Interviewer: The target is a WGR domain-containing protein from Microvirga, possibly just one domain of it.

Its sequence is: MFEIYRIETVASEGAGGGVIRRIMVRTDSLDKAKERALKVFSLARRPQSRDPEVEAVRVLNGAGHEVFSISTRD

The starting design, an 88-residue minibinder, is: QSLSELIDEFQDKVDEEVIGGAKGLSKSEVDELQNIYNDLQMAESKREMRRARRRLIRFYRRNRSKLSKRERRIIRLMARLMRLIINQ

Predicted complex (target, then binder):
């Protein structure tokens, strides 16, 4: 069953906090959504990134429940 | 190549533009590209797909000189496949 997951990157407190980006992923696989989230998190942490300093990424399912997260402190 | 696969390639390019700032796109241009990607992922009707396609084509026309040859090809192919789906 295909579902729209929401990937959100979250700024560190020093960079103002809050959600930086919301990325929608239509997939039938939570694992694919997680893979995308990890890729986005890695790219956002590169020195050349345009985004504020990112602290975490999370994945929400279609019902809006957080089903995966990871942070720089993990 | 299916529309789904092209959307994945487009998503990869959005990520590269967002992270690297490649080709000199502004923050607002990067945000619009992300919004177009999200519209494509969320589209559930031909009307929504048509709207997303119009935004993609407008973005392409405005920013063509800032895009690589490969990026231009991906966007043109996506627009063609979307037209076929809309006209089914």
């Amino acid at each position: 069953m295909f579902e729209i997951y929401r990937i959100e990157t979250v700024a560190s407190e020093g960079a103002g906090g809050g959600v930086i980006r919301r990325i929608m992923v239509r997939t039938d696989s939570l694992d694919k959504a997680k893979e995308r989230a990890l890729k986005v998190f890695s790219l956002a942490r590169r020195p050349q990134s345009r985004d504020p300093e990112v602290e975490a990424v999370r994945v929400l399912n279609g019902a809006g429940h957080e089903v995966f997260s990871i942070s720089t402190r993990d | 190549q299916s529309l789904s696969e092209l959307i994945d390639e487009f998503q990869d390019k959005v990520d590269e533009e967002v992270i690297g700032g490649a080709k000199g796109l502004s923050k607002s241009e990067v945000d619009e590209l992300q919004n177009i990607y999200n519209d494509l992922q969320m589209a559930e009707s031909k009307r929504e797909m048509r709207r997303a396609r119009r935004r993609l084509i407008r973005f392409y026309r405005r920013n063509r000189s800032k895009l690589s040859k490969r990026e231009r090809r991906i966007i043109r192919l996506m627009a063609r496949l979307m037209r076929l789906i809309i006209n089914q």

What is the site like?

Designer: It spans a target strand, R21 to R26, a helix bearing R36, K39, V40 and L43, and a loop containing R50. Two binder helices and their connecting loop face it. Every structure here, and every gain, loss or tie, is computed rather than measured.

Interviewer: We compare each mutant with the parent, the best design so far. What do G24W and Q41E do together?

Designer: Predicted affinity falls. In the parent, loop residue G24 grazes target R50, while Q41, in helix 2, rests against target M24 and hydrogen-bonds with R26. The mutant has no reliable pose, and neither replacement can be blamed alone.

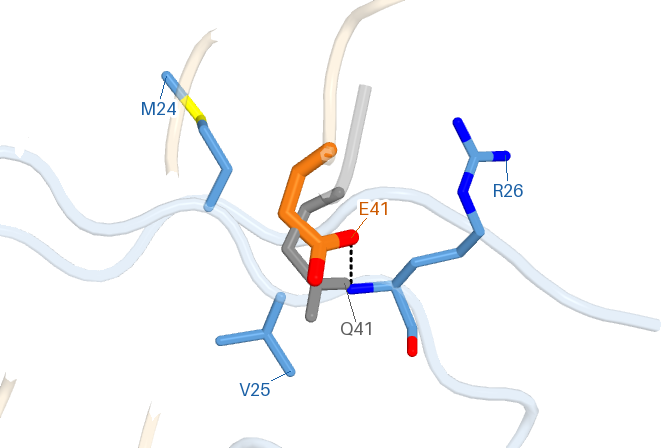
Q41E beside target M24, V25 and R26, with the old side chain gray, the new one orange and target residues blue. These views use one predicted model apiece and draw its polar contacts as dashes; some don't hold up in repeat predictions, and the text doesn't count them.

Interviewer: And D12E with G21W?

Designer: The predicted effect is neutral, so the parent stays. In helix 1, D12 forms salt bridges with target R36 and K39; the longer glutamate keeps only the latter. In the loop, G21 brushes target R50, and tryptophan finds no lasting partner.

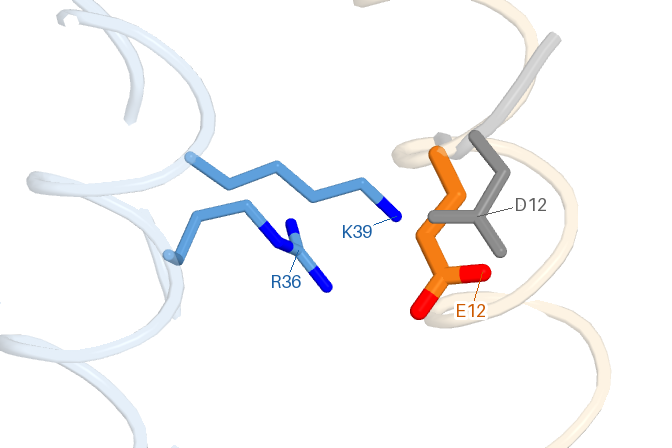
D12E with target R36 and K39.

Interviewer: What about V30E, in helix 2?

Designer: Predicted affinity is about level, and valine stays. Glancing contacts with target R21 and R50 become salt bridges, but binder V18 and D31 lose their contacts with R21. The gains and losses may cancel.

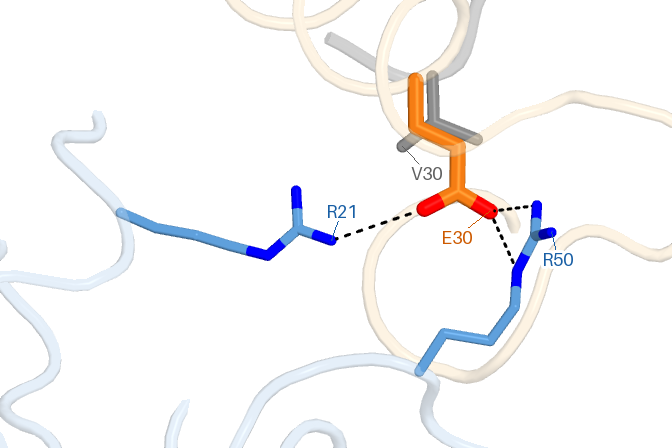
V30E with target R21 and R50.

Interviewer: Further along that helix, M42I?

Designer: It is comparable by the score and is not kept. Both side chains lie against target I4 and M24, suggesting that either hydrophobic shape suits this patch.

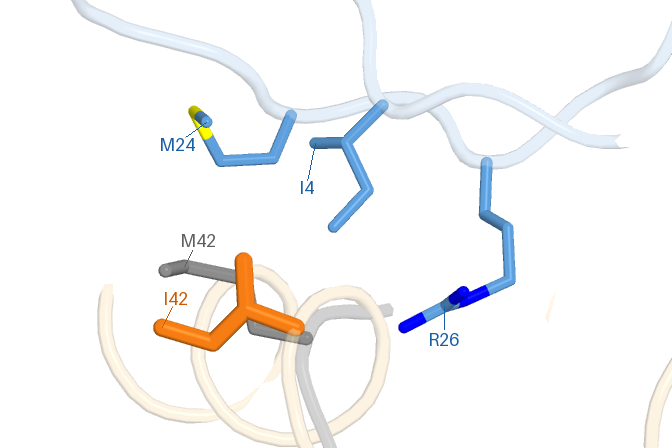
M42I near target I4, M24 and R26.

Interviewer: How does I19V fare, in helix 1?

Designer: It is a better predicted binder and becomes the parent. Isoleucine touches target L43 and A44, with a backbone hydrogen bond to R50; valine instead meets L43, R46 and Q48. Binder Q41 also loses its bond to the target R26 backbone. The smaller hydrophobic group may settle more comfortably against the helix.

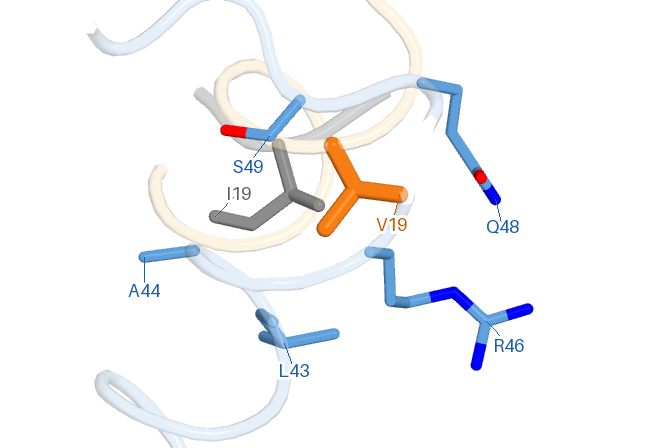
I19V with target L43, A44, R46, Q48 and S49.

Interviewer: And D15I, a helical turn away?

Designer: The modelled interface improves, and this replacement is carried forward too. In the parent, aspartate lies against target L43; isoleucine contacts V40. Binder V19 also reaches V40, and binder E16 gains a salt bridge with target K39, while binder Q11 leaves target R36. A nonpolar side chain plausibly suits this hydrophobic surface better than a charge.

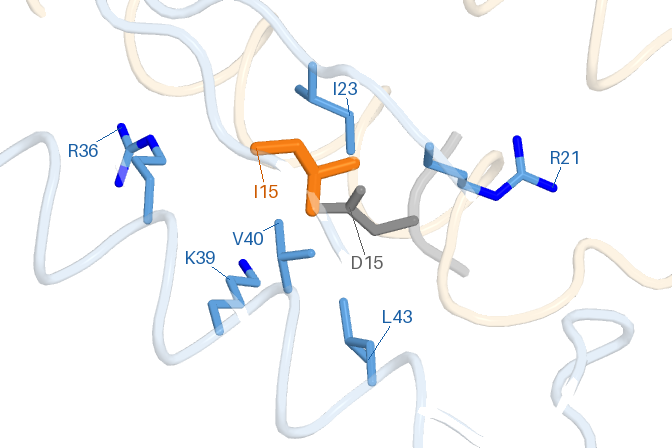
D15I with target residues including R36, V40 and L43.

Interviewer: What happens with Q41S?

Designer: Predicted affinity falls sharply. In this parent, Q41 again bonds to the backbone of target R26. Serine bonds to the M24 backbone instead, while keeping the M24 packing and its own backbone bond to R26. Shorter reach may contribute.

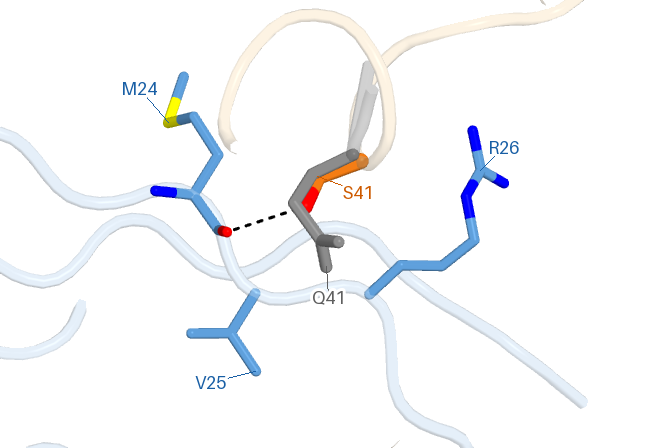
Q41S beside target M24, V25 and R26.

Interviewer: What about Q11I with G20N, both in helix 1?

Designer: That mutant is a far poorer predicted binder. The parent's Q11 hydrogen-bonds to the backbone of target R26, and its G20 skims target L43 and Q48. An isoleucine side chain cannot make that bond, but with two replacements and no dependable pose, the cause stays open.

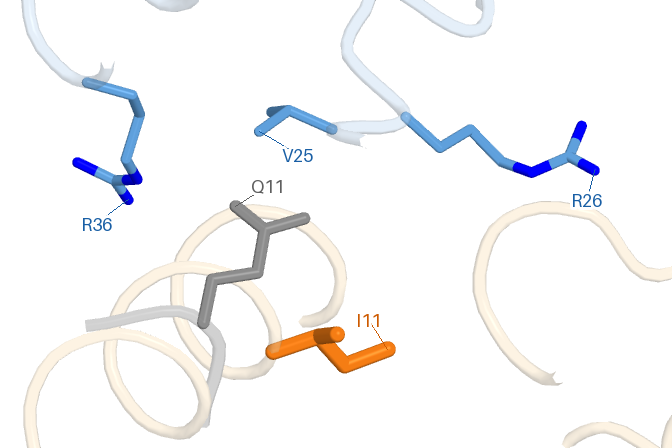
Q11I, overlaid on the parent's pose, with target V25, R26 and R36.

Interviewer: And E17I with A22E?

Designer: Predicted affinity rises greatly, and both join the parent. Position 17, in helix 1, has no stable target contact before or after. Position 22, in the loop, keeps its backbone bond to target R50. Binder Y37 gains packing against target M24. Moving a negative charge toward an arginine might help, but the contacts do not explain so large a gain or separate the replacements.

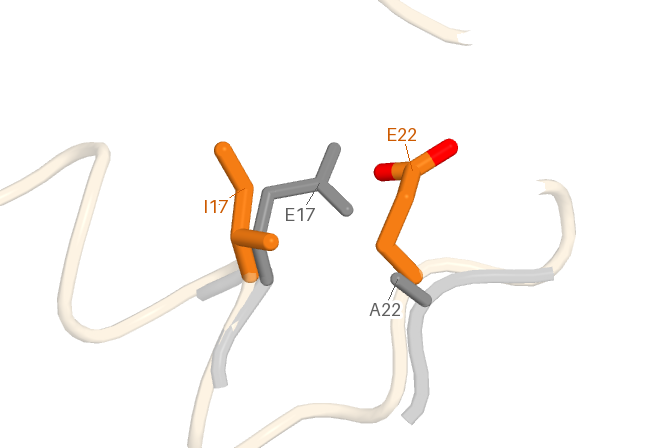
A22E and E17I, with no target residue near enough to draw.

Interviewer: What does Q41D do?

Designer: The predicted effect is strongly negative. Aspartate retains glutamine's kinds of contact with target M24 and R26, so a missing bond here cannot explain both this and serine. Elsewhere, binder Q11 trades its bond to target R26 for packing against R36, and binder Q34 bonds to target R22. Glutamine's length may hold the helices at a more suitable spacing from the strand.

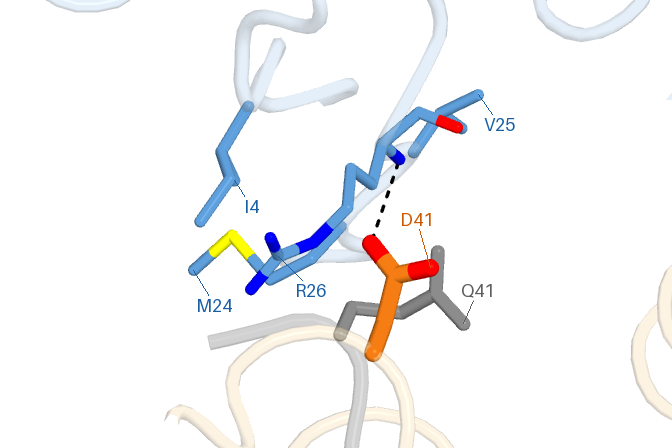
Q41D with target I4, M24, V25 and R26.

Interviewer: How about D12E paired with Y37M?

Designer: The modelled interface deteriorates severely. E12 adds a salt bridge with target R36 to the one with K39. In helix 2, however, Y37 leans on target M24 and bonds to its backbone, and methionine does neither. Binder Q11 also shifts its bond from target R26 to M24. Losing tyrosine seems the likelier cause, since D12E appears in an earlier neutral pair, but neither is isolated.

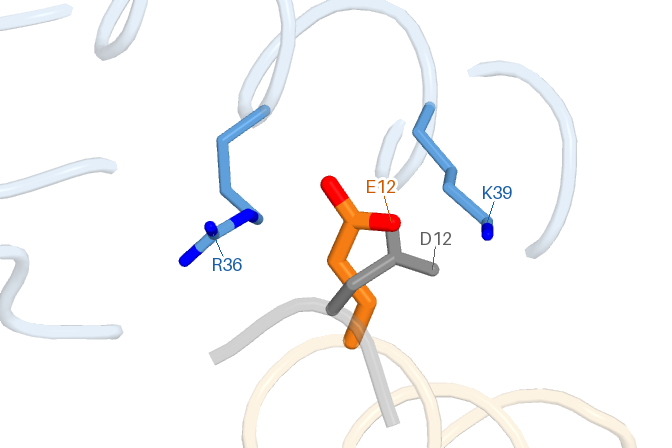
D12E beside target R36 and K39.

Interviewer: And V19S?

Designer: It is inferior by the score. Valine nestles against target V40, L43 and A44, whereas serine keeps only L43. Despite contacts gained elsewhere, a small polar group probably covers this patch too poorly. Valine seems to sit between too little bulk and isoleucine's excess.

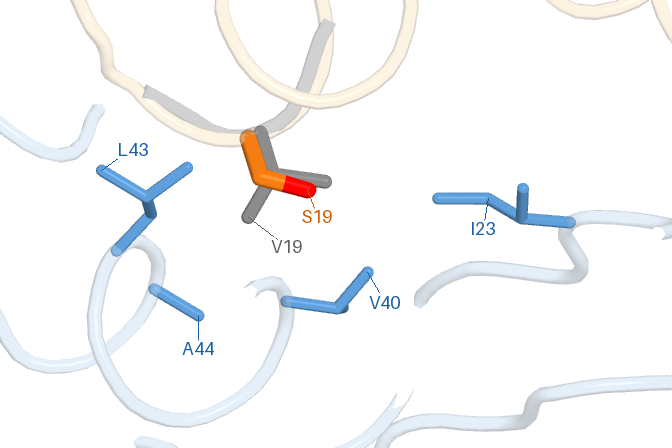
V19S with target I23, V40, L43 and A44.

Interviewer: What comes of Q11G?

Designer: Predicted affinity falls. The bond to the target R26 backbone disappears, leaving a faint touch on R36, and binder D8 loses its salt bridge to that same R36. The missing side chain may matter, as may glycine's tendency to loosen helices.

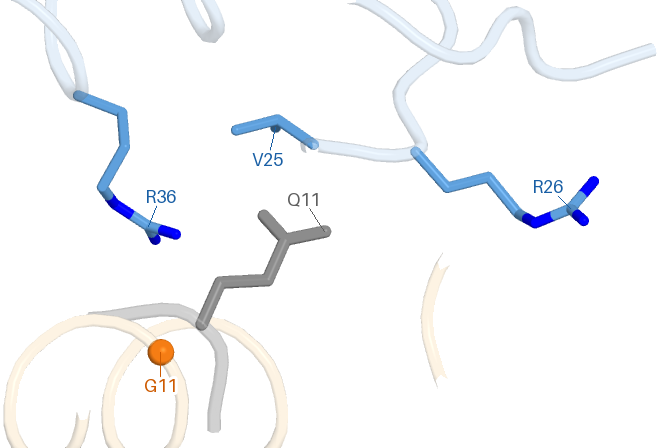
Q11G near target V25, R26 and R36.

Interviewer: What about Y37R?

Designer: It is a much poorer predicted binder. Arginine preserves the bond to the target M24 backbone but not the packing. Binder Q11 loses its bond to target R26, and binder D8 and I15 lose contacts with target R36. As with methionine, the missing aromatic ring may be the problem, and positive charge may be unwelcome at this basic site.

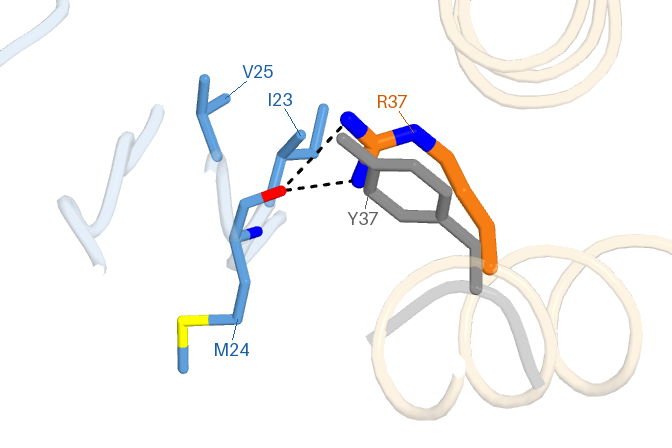
Y37R with target I23, M24 and V25.

Interviewer: And Q11H?

Designer: The predicted effect is negative. Histidine touches and hydrogen-bonds to target R36 in place of the R26 backbone, and binder Y37 loses its bond to target M24. Taken with glycine, this suggests position 11 serves better when tied to the strand.

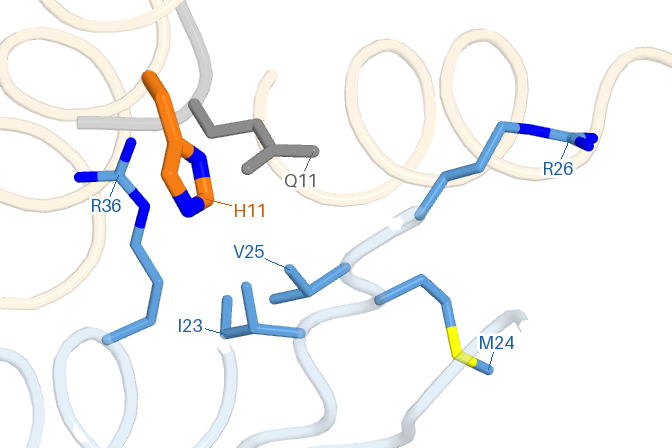
Q11H with target I23, M24, V25, R26 and R36.

Interviewer: How does L40F fare, in helix 2?

Designer: Predicted affinity is essentially unchanged, so leucine stays. Neither side chain engages the target consistently. Binder S4 and I7 gain contact with target F2, while binder D8 and D12 lose salt bridges to target K32 and K39, respectively, perhaps an even exchange.

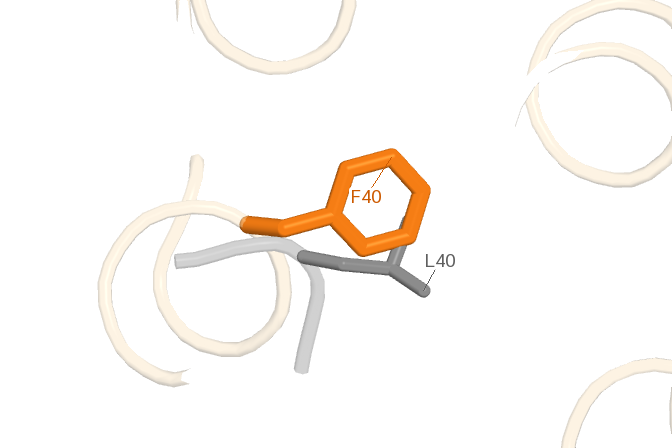
L40F, with no target residue close enough to show.

Interviewer: Which design is best overall?

Designer: The one carrying D15I, E17I, I19V and A22E. It is a far better predicted binder than the start, with a confidently modelled interface.

Its sequence is: QSLSELIDEFQDKVIEIVVGGEKGLSKSEVDELQNIYNDLQMAESKREMRRARRRLIRFYRRNRSKLSKRERRIIRLMARLMRLIINQ

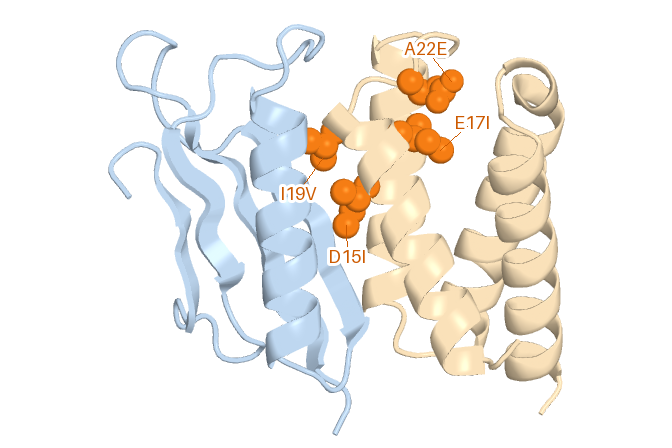
The final complex, with the target pale blue, the binder pale orange and side chains that differ from the start as orange spheres.

Interviewer: So what does this target want from a binder?

Designer: Along the target strand, the predictions favor hydrogen bonds to the backbone from binder Q11, Y37, N38 and Q41, combined with packing around target M24. Glutamine is preferred at 11 and 41 and tyrosine at 37, while 42 accepts methionine or isoleucine.

Against the target helix, they favor hydrophobic side chains of fitting size, isoleucine at 15 and valine at 19. Around these, binder D8, D12, E16 and D31 pair with the target's lysines and arginines, and the binder's loop backbone holds target R50. I17 and E22 are favored as a pair, for unclear reasons.

The predictions argue against shortening Q41, swapping out Q11 or the ring of Y37, or putting a small polar residue at 19. New salt bridges bring no predicted benefit here when they displace existing contacts.